# Mutating a nanobody against a phage tail assembly chaperone

The target, a phage tail assembly chaperone from Comamonadaceae, or possibly one domain of it: MAKLTLTAKPTFTVTVQIPVLGGGTEPVRFTFKAKRRSEFSDWLKELTENPGGRKDEEIVQEIASGWELEEAFNEKNIAELNELYPGASRAIVAAYINEYTGAKAGN

The starting binder, a 122-residue nanobody: QVQLQESGGGLVQAGGSLRLSCAAAGRTLLLAGMGWFRQAPGKEREFVGTMDLLDGSTYYADSVKGRFIISRDNAKNTVYLQMNSLKPEDTAVYYCAARSILSKSPDDYQYWGQGTQVTVSS

A model of the two together, with the target as the first chain:
């Protein structure tokens, strides 16, 4: 377990359940960027209010820096993940947001 | 930020089948669930069924369980309601609804379509 300090780690890991065609999910561990609370709030506000021309792959790279897949983590391979597993980016973004809002925030 | 459009309603004889579609447009990346509600004349709007967009699981009201099937096309941001073995009691306006990842409750739907009429004749 990590000891709490005022020197926060720049990243954290979460296992994301990626939906697969035919039903069910497959676990993939992602390395996410640790945004400060105010930075997360700004990022979320911008995402919800200004959908702009940003692709899902770009949004994923705003919040993640790695994954435990064999392929390199980059825009091209994130796009391929979305092509093979529709809904992958939704699952990734949902997992990230849930870390800041918590499982109990929905109550 | 999300617009929902139902289609596929119409007139069908009892025992028949009909498939409704709900297309989502806008910032759909943040949707956590999509579902269906219906309202018959003189009655309160009632829940029909829902799909969790993260894991694909579905849940149905008892009155339609076994007859209605929710499915999706992930590539098109579209959810379907396949209605089989239709009864006159299924006559209603059917509404598509969606809930955000940011919703405080799984029962709290923030986006609604305008509805599509389904009429089941004897």
């Amino acid at each position: 377990m990590a000891k709490l300090t005022l020197t926060a780690k720049p990243t954290f890991t979460v296992t994301v359940q990626i939906p697969v065609l035919g039903g069910g999910t497959e676990p993939v561990r992602f390395t996410f960027k640790a945004k400060r609370r105010s930075e997360f709030s700004d990022w979320l506000k911008e995402l919800t209010e200004n959908p702009g021309g940003r692709k899902d792959e770009e949004i994923v790279q705003e919040i993640a820096s790695g994954w435990e897949l064999e392929e390199a983590f980059n825009e091209k391979n994130i796009a391929e993940l979305n092509e093979l597993y529709p809904g992958a980016s939704r699952a990734i973004v949902a997992a990230y947001i849930n870390e800041y809002t918590g499982a109990k925030a929905g109550n | 930020q999300v617009q929902l459009q139902e289609s596929g309603g119409g007139l069908v004889q009892a025992g028949g089948s009909l498939r409704l579609s709900c297309a989502a447009a806008g910032r759909t990346l943040l949707l956590a669930g999509m579902g269906w509600f219906r309202q018959a004349p003189g009655k309160e709007r009632e829940f029909v069924g829902t799909m969790d967009l993260l894991d694909g699981s579905t849940y149905y009201a008892d009155s339609v369980k076994g007859r209605f099937i929710i499915s999706r096309d992930n590539a098109k941001n579209t959810v379907y309601l396949q209605m089989n073995s239709l009864k006159p009691e299924d006559t209603a306006v059917y509404y598509c609804a969606a809930r955000s990842i940011l919703s405080k409750s799984p029962d709290d739907y923030q986006y609604w379509g305008q509805g599509t009429q389904v009429t089941v004749s004897s």

The site is largely helical, with target L44, L47 and T48 on one side and R90, V93 and A94 on another, bordered by the loop residues P51 and P86. All three of the nanobody's binding loops (CDRs) reach it. Numbering runs sequentially along each chain, without an antibody scheme.

All structures here, and all verdicts on binding, come from computation rather than measurement. Each step makes one mutation in the parent sequence, the best design so far.

## Step 1: L to G at position 54

Binder L54, in CDR2, rests against target R90 and A94. If it becomes glycine, the complex is predicted to form less readily. G54 keeps no stable contact, and although binder N77 gains a hydrogen bond to target R90, binder L31 and L53 lose hold of that residue. Removing the side chain probably leaves this patch uncovered. The parent stays.

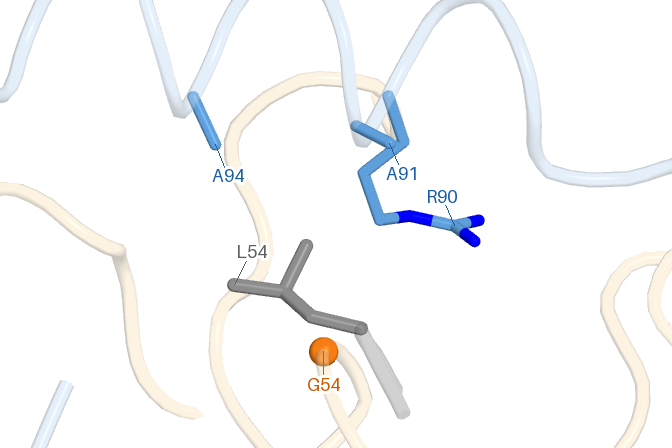
L to G at position 54 near target R90, A91 and A94, with the old side chain gray, the new one orange and target residues blue. Only one of the repeated predictions is pictured each time, with dashes for its possible hydrogen bonds; some don't hold up in repeat predictions, and the text doesn't count them.

## Step 2: L to H at position 54

Histidine now replaces the leucine lying on target R90 and A94. Against the parent sequence, the prediction is worse. H54 only grazes target Q17 and A91, suggesting that a flat, polar ring cannot fill leucine's place.

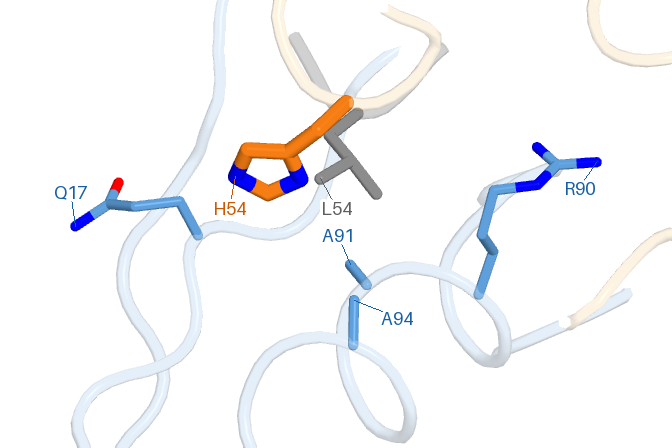
L to H at position 54, with target Q17, R90, A91 and A94.

## Step 3: L to Y at position 54

Tyrosine offers a larger ring for the same patch. With it, the binder is expected to hold the target more loosely. Y54 hydrogen bonds to the backbone of target Q17 and touches A91, but the packing on R90 and A94 is gone. The new bond apparently does not repay that loss, and leucine stays.

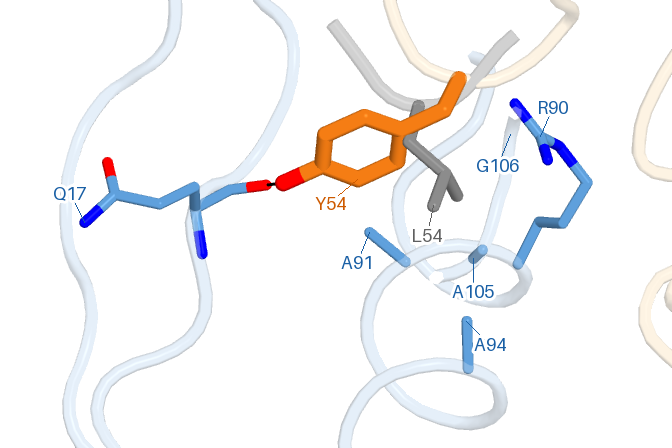
L to Y at position 54, with target Q17, R90, A91 and A94 among the residues shown.

## Step 4: L to P at position 31

Binder L31, in CDR1, hydrogen bonds to target R90 through its backbone. If proline takes over, the complex is predicted to form far less readily, and no reliable binding pose emerges. Proline restricts the backbone and may distort the loop. The mutation is dropped.

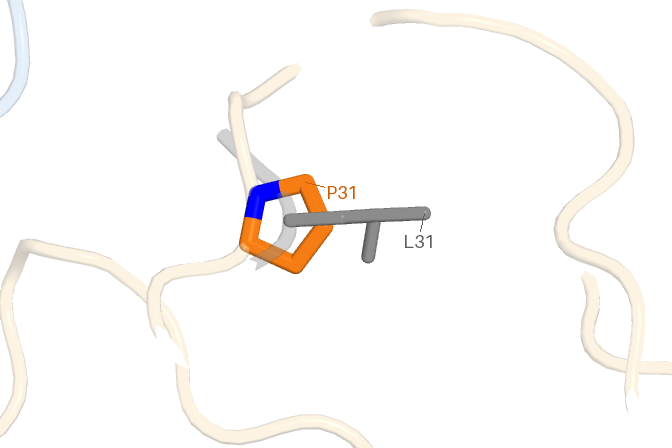
L to P at position 31, with no target residue near enough to draw.

## Step 5: L to E at position 29

Binder L29, also in CDR1, nestles among target I59, S89, R90 and V93. Glutamate here is computed to be far worse than the parent, with no trustworthy pose. Although R90 is positive, burying a carboxylate beside I59 and V93 is probably too costly.

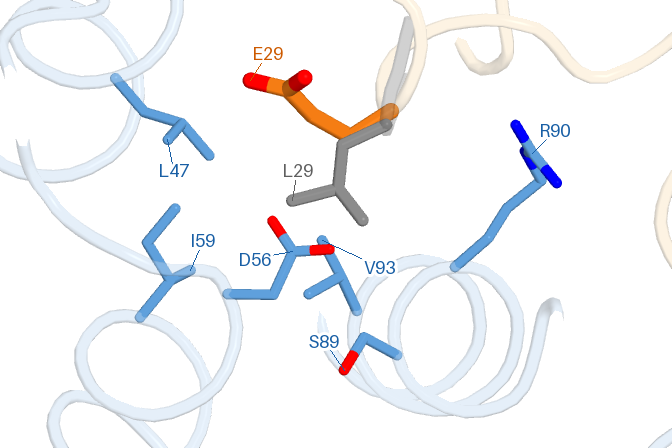
L to E at position 29, laid onto the parent's pose, with target I59, S89, R90 and V93 among its neighbors.

## Step 6: L to A at position 29

Alanine shortens the side chain in that pocket without adding charge. The variant is predicted to bind much more loosely and cannot be placed with confidence. A methyl group likely leaves the pocket unfilled, so L29 is retained.

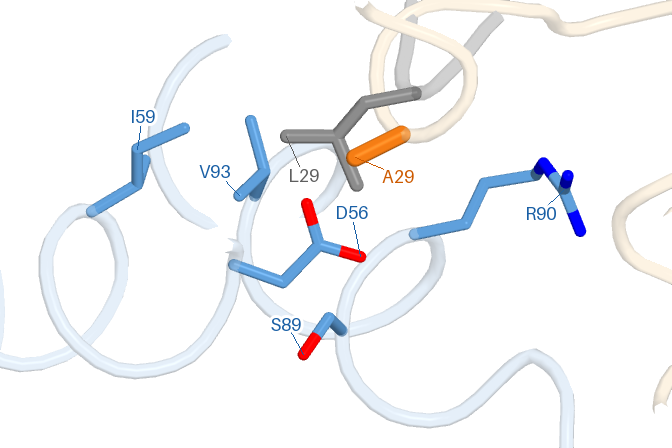
L to A at position 29, with target D56, I59, S89, R90 and V93.

## Step 7: L to M at position 31

Methionine replaces the leucine whose backbone bonds to target R90. The complex is expected to form about as readily as before. M31 preserves the bond, as is plausible for a main-chain contact. With no clear gain, the parent stays.

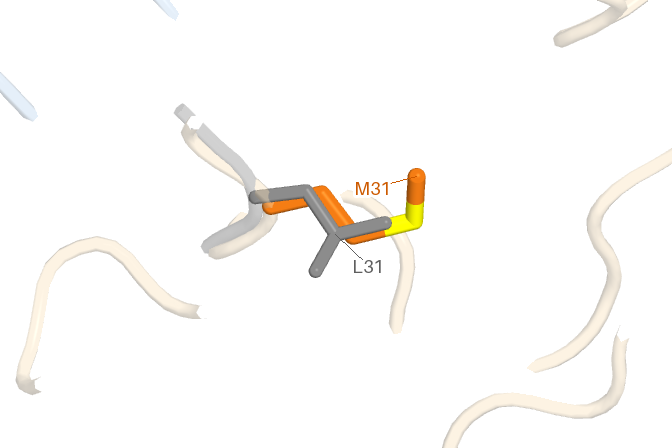
L to M at position 31, with no target residue within drawing range.

## Step 8: L to I at position 31

Isoleucine puts a branch next to that same bonding backbone. The prediction is roughly equivalent to the parent. The bond to target R90 survives again, suggesting some freedom among nonpolar, nonaromatic side chains of this size. Leucine is kept.

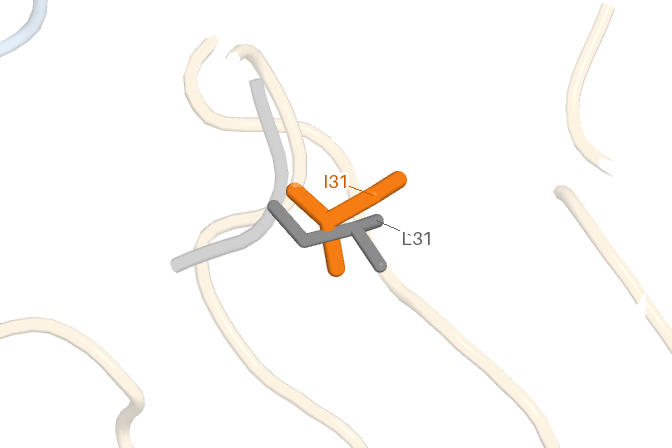
L to I at position 31, where no target residue is close enough to show.

## Step 9: R to L at position 27

Binder R27, in CDR1, lies against target L47 and P51 and hydrogen bonds to the P51 backbone. Once leucine replaces it, the binder is predicted to bind more tightly. L27 gives up the bond and packs against target T48 and P51. In the binder's framework, N74, A75 and N77 gain contacts with target G87, P86 and R90, respectively. An uncharged side chain may suit this largely nonpolar surface, though the framework contacts could also contribute. This variant becomes the parent sequence.

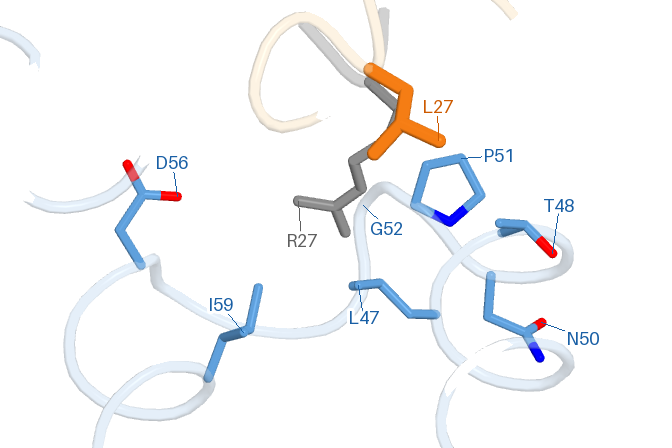
R to L at position 27, with target L47, T48, P51 and G52 among the residues shown.

## Step 10: L to F at position 30

In the new parent, binder L30 of CDR1 touches target L47. If it becomes phenylalanine, the complex is predicted to form less readily. Yet F30 reaches target L44, L47, T48, V93 and I97, so the contacts do not explain the result. Crowding is one possibility. The mutation is not kept.

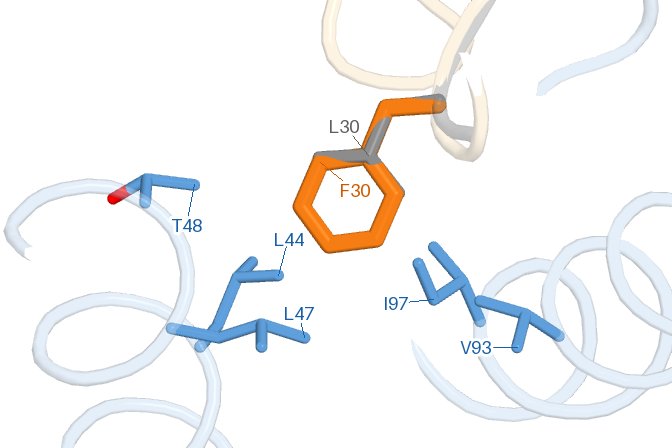
L to F at position 30, with target L44, L47, T48, V93 and I97.

## Step 11: L to K at position 29

Lysine replaces the leucine held among target I59, S89, R90 and V93. The computed result is far worse than the parent, without a dependable pose. A buried positive charge beside R90 is probably unfavorable. Together, the substitutions here suggest a pocket that needs nonpolar bulk.

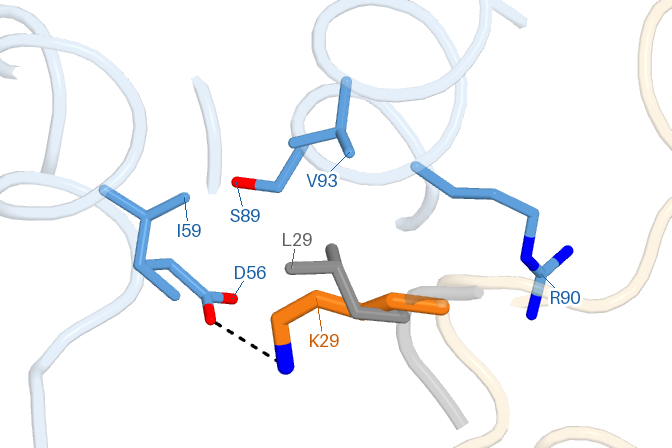
L to K at position 29, with target D56, I59, S89, R90 and V93.

## Step 12: L to P at position 27

Binder L27 sits against target T48 and P51. With proline there, binding is expected to loosen. P27 retains only the P51 contact, probably because its compact ring covers less surface and constrains the loop. The parent is unchanged.

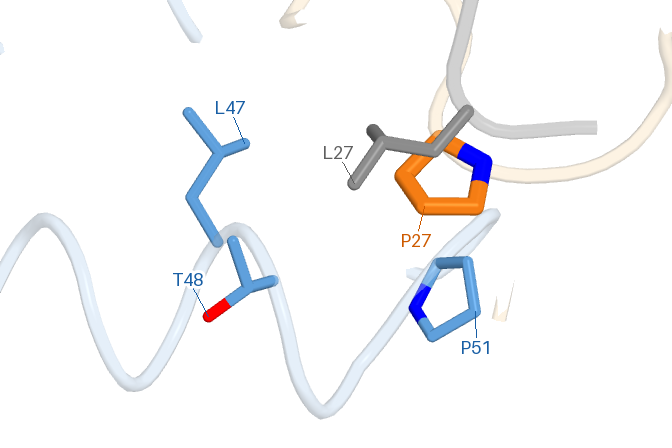
L to P at position 27, with target L47, T48 and P51.

## Step 13: L to H at position 31

In the current parent, binder L31 only brushes target R90. If histidine replaces it, the complex is predicted to form far less readily, and the pose becomes uncertain. So faint a contact cannot explain this. The position may instead help shape CDR1, a role that methionine and isoleucine could fill better than histidine or proline. L31 stays.

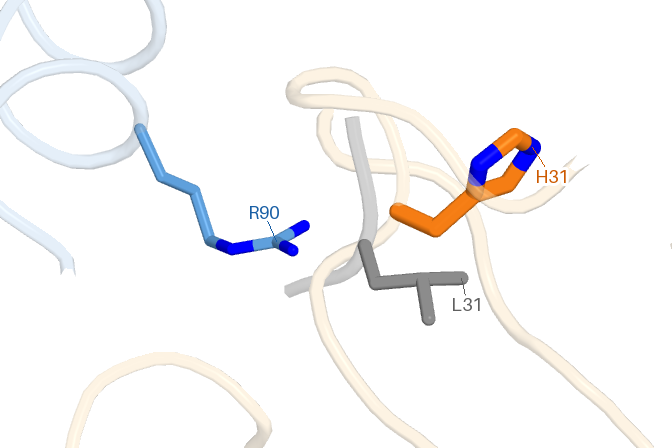
L to H at position 31, with target R90.

## Step 14: L to R at position 30

Arginine replaces the leucine touching target L47. Relative to the parent, the prediction is far worse, and no convincing pose is found. The charge would likely face a hydrophobic groove lined by target L47, V93 and I97, with little to compensate for lost water. Leucine remains.

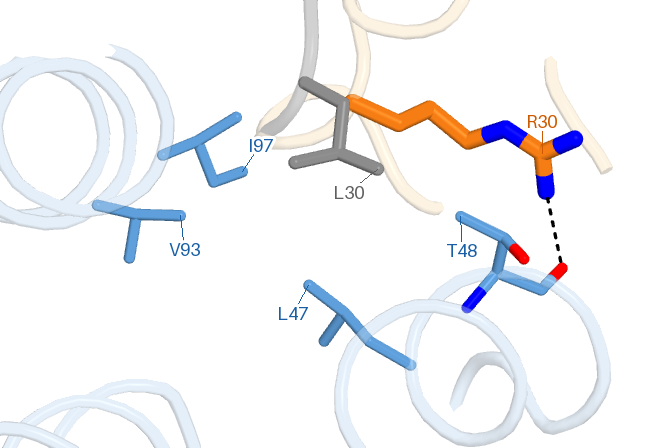
L to R at position 30, with target L47, T48, V93 and I97.

## Step 15: L to G at position 102

Binder L102, in CDR3, leans on target L44. With glycine instead, the binder is predicted to bind more loosely. G102 merely skims target N98 and T101, and binder N74 loses its contacts with target P86 and G87. The leucine pair probably helps seat the whole nanobody, and the parent is retained.

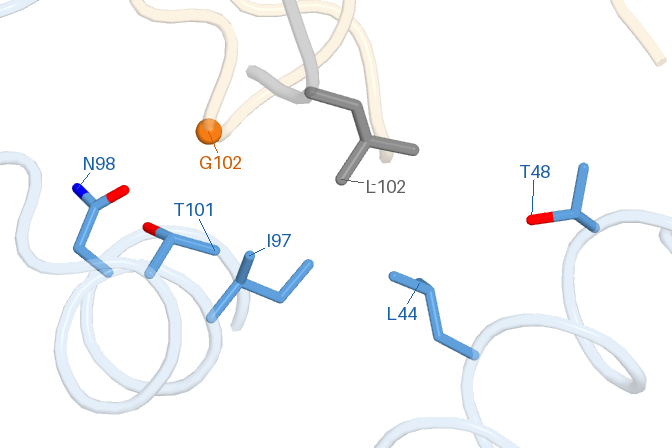
L to G at position 102, with target L44, T48, I97, N98 and T101.

## Step 16: L to W at position 27

Tryptophan replaces the leucine on target T48 and P51. The complex is now expected to form more readily. W27 spreads across target L47, P51 and G52, where a broad aromatic ring plausibly suits the proline and the exposed glycine backbone. Binder T28 also gains a hydrogen bond to target R90, and binder R72 no longer holds its like charge near R90. These shifts may help, although binder N74 loses some contacts. This variant becomes the parent sequence.

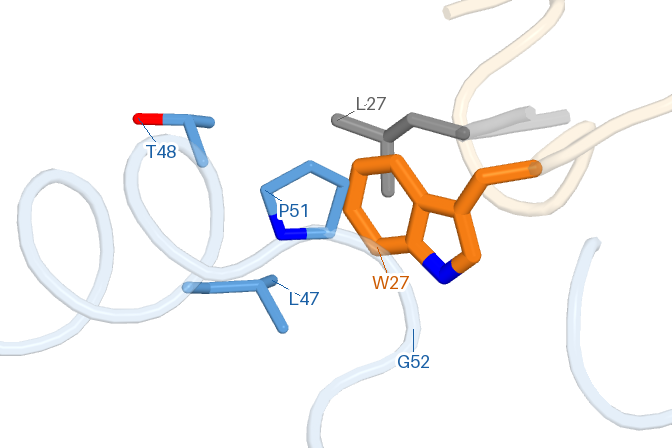
L to W at position 27, with target L47, T48, P51 and G52.

## Step 17: W to I at position 27

Isoleucine replaces the tryptophan covering target L47, P51 and G52. The binder is then predicted to bind much more loosely. I27 still touches L47 and P51 but misses G52. Binder T28 loses its added bond, and binder R72 returns to the vicinity of target R90. Hydrophobicity alone seems insufficient here, and W27 stays.

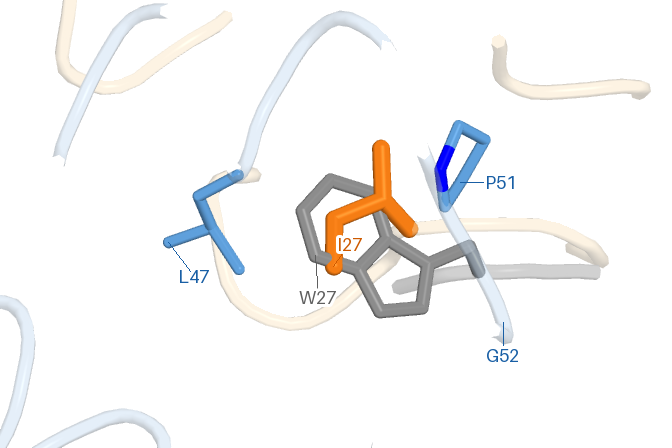
W to I at position 27, with target L47, P51 and G52.

## The resulting design

The best design overall is: QVQLQESGGGLVQAGGSLRLSCAAAGWTLLLAGMGWFRQAPGKEREFVGTMDLLDGSTYYADSVKGRFIISRDNAKNTVYLQMNSLKPEDTAVYYCAARSILSKSPDDYQYWGQGTQVTVSS

It differs from the start only by R to W at position 27. It is predicted to bind far better, with moderate confidence in the modelled interface.

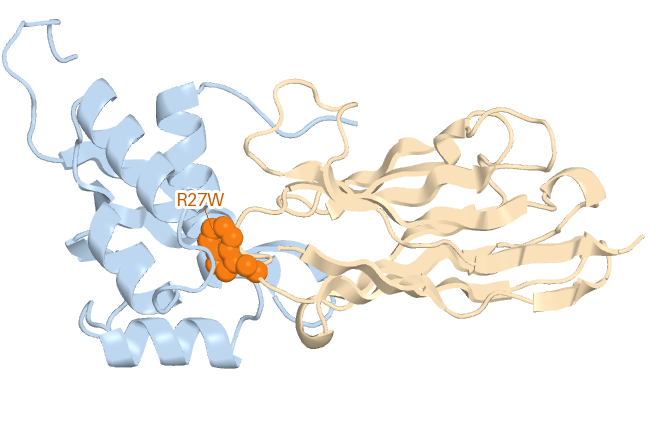
The final complex, with the target pale blue, the binder pale orange and the changed side chain as orange spheres.

## What this target wants from a binder

The predictions favor an interface led by a hydrophobic CDR1. Binder position 27 does best with tryptophan, spanning target L47, P51 and G52, while leucine is a smaller advance over arginine. Position 29 favors leucine in the pocket at target I59 and V93, and position 30 favors leucine against L47. Position 31 accepts leucine, methionine or isoleucine.

Outside CDR1, the predictions favor leucine at binder position 54, over target R90 and A94, and at position 102, against L44. Target R90 is the polar hub, hydrogen bonding with binder T28, N77 and the backbone of L31.

They disfavor charge at binder positions 29 and 30, proline at 27 or 31, histidine at 31, rings at 30 or 54, and trimming the side chains at 27, 29, 54 or 102. Extra contacts alone do not ensure better predicted binding: a side chain's shape appears to matter as much as its reach.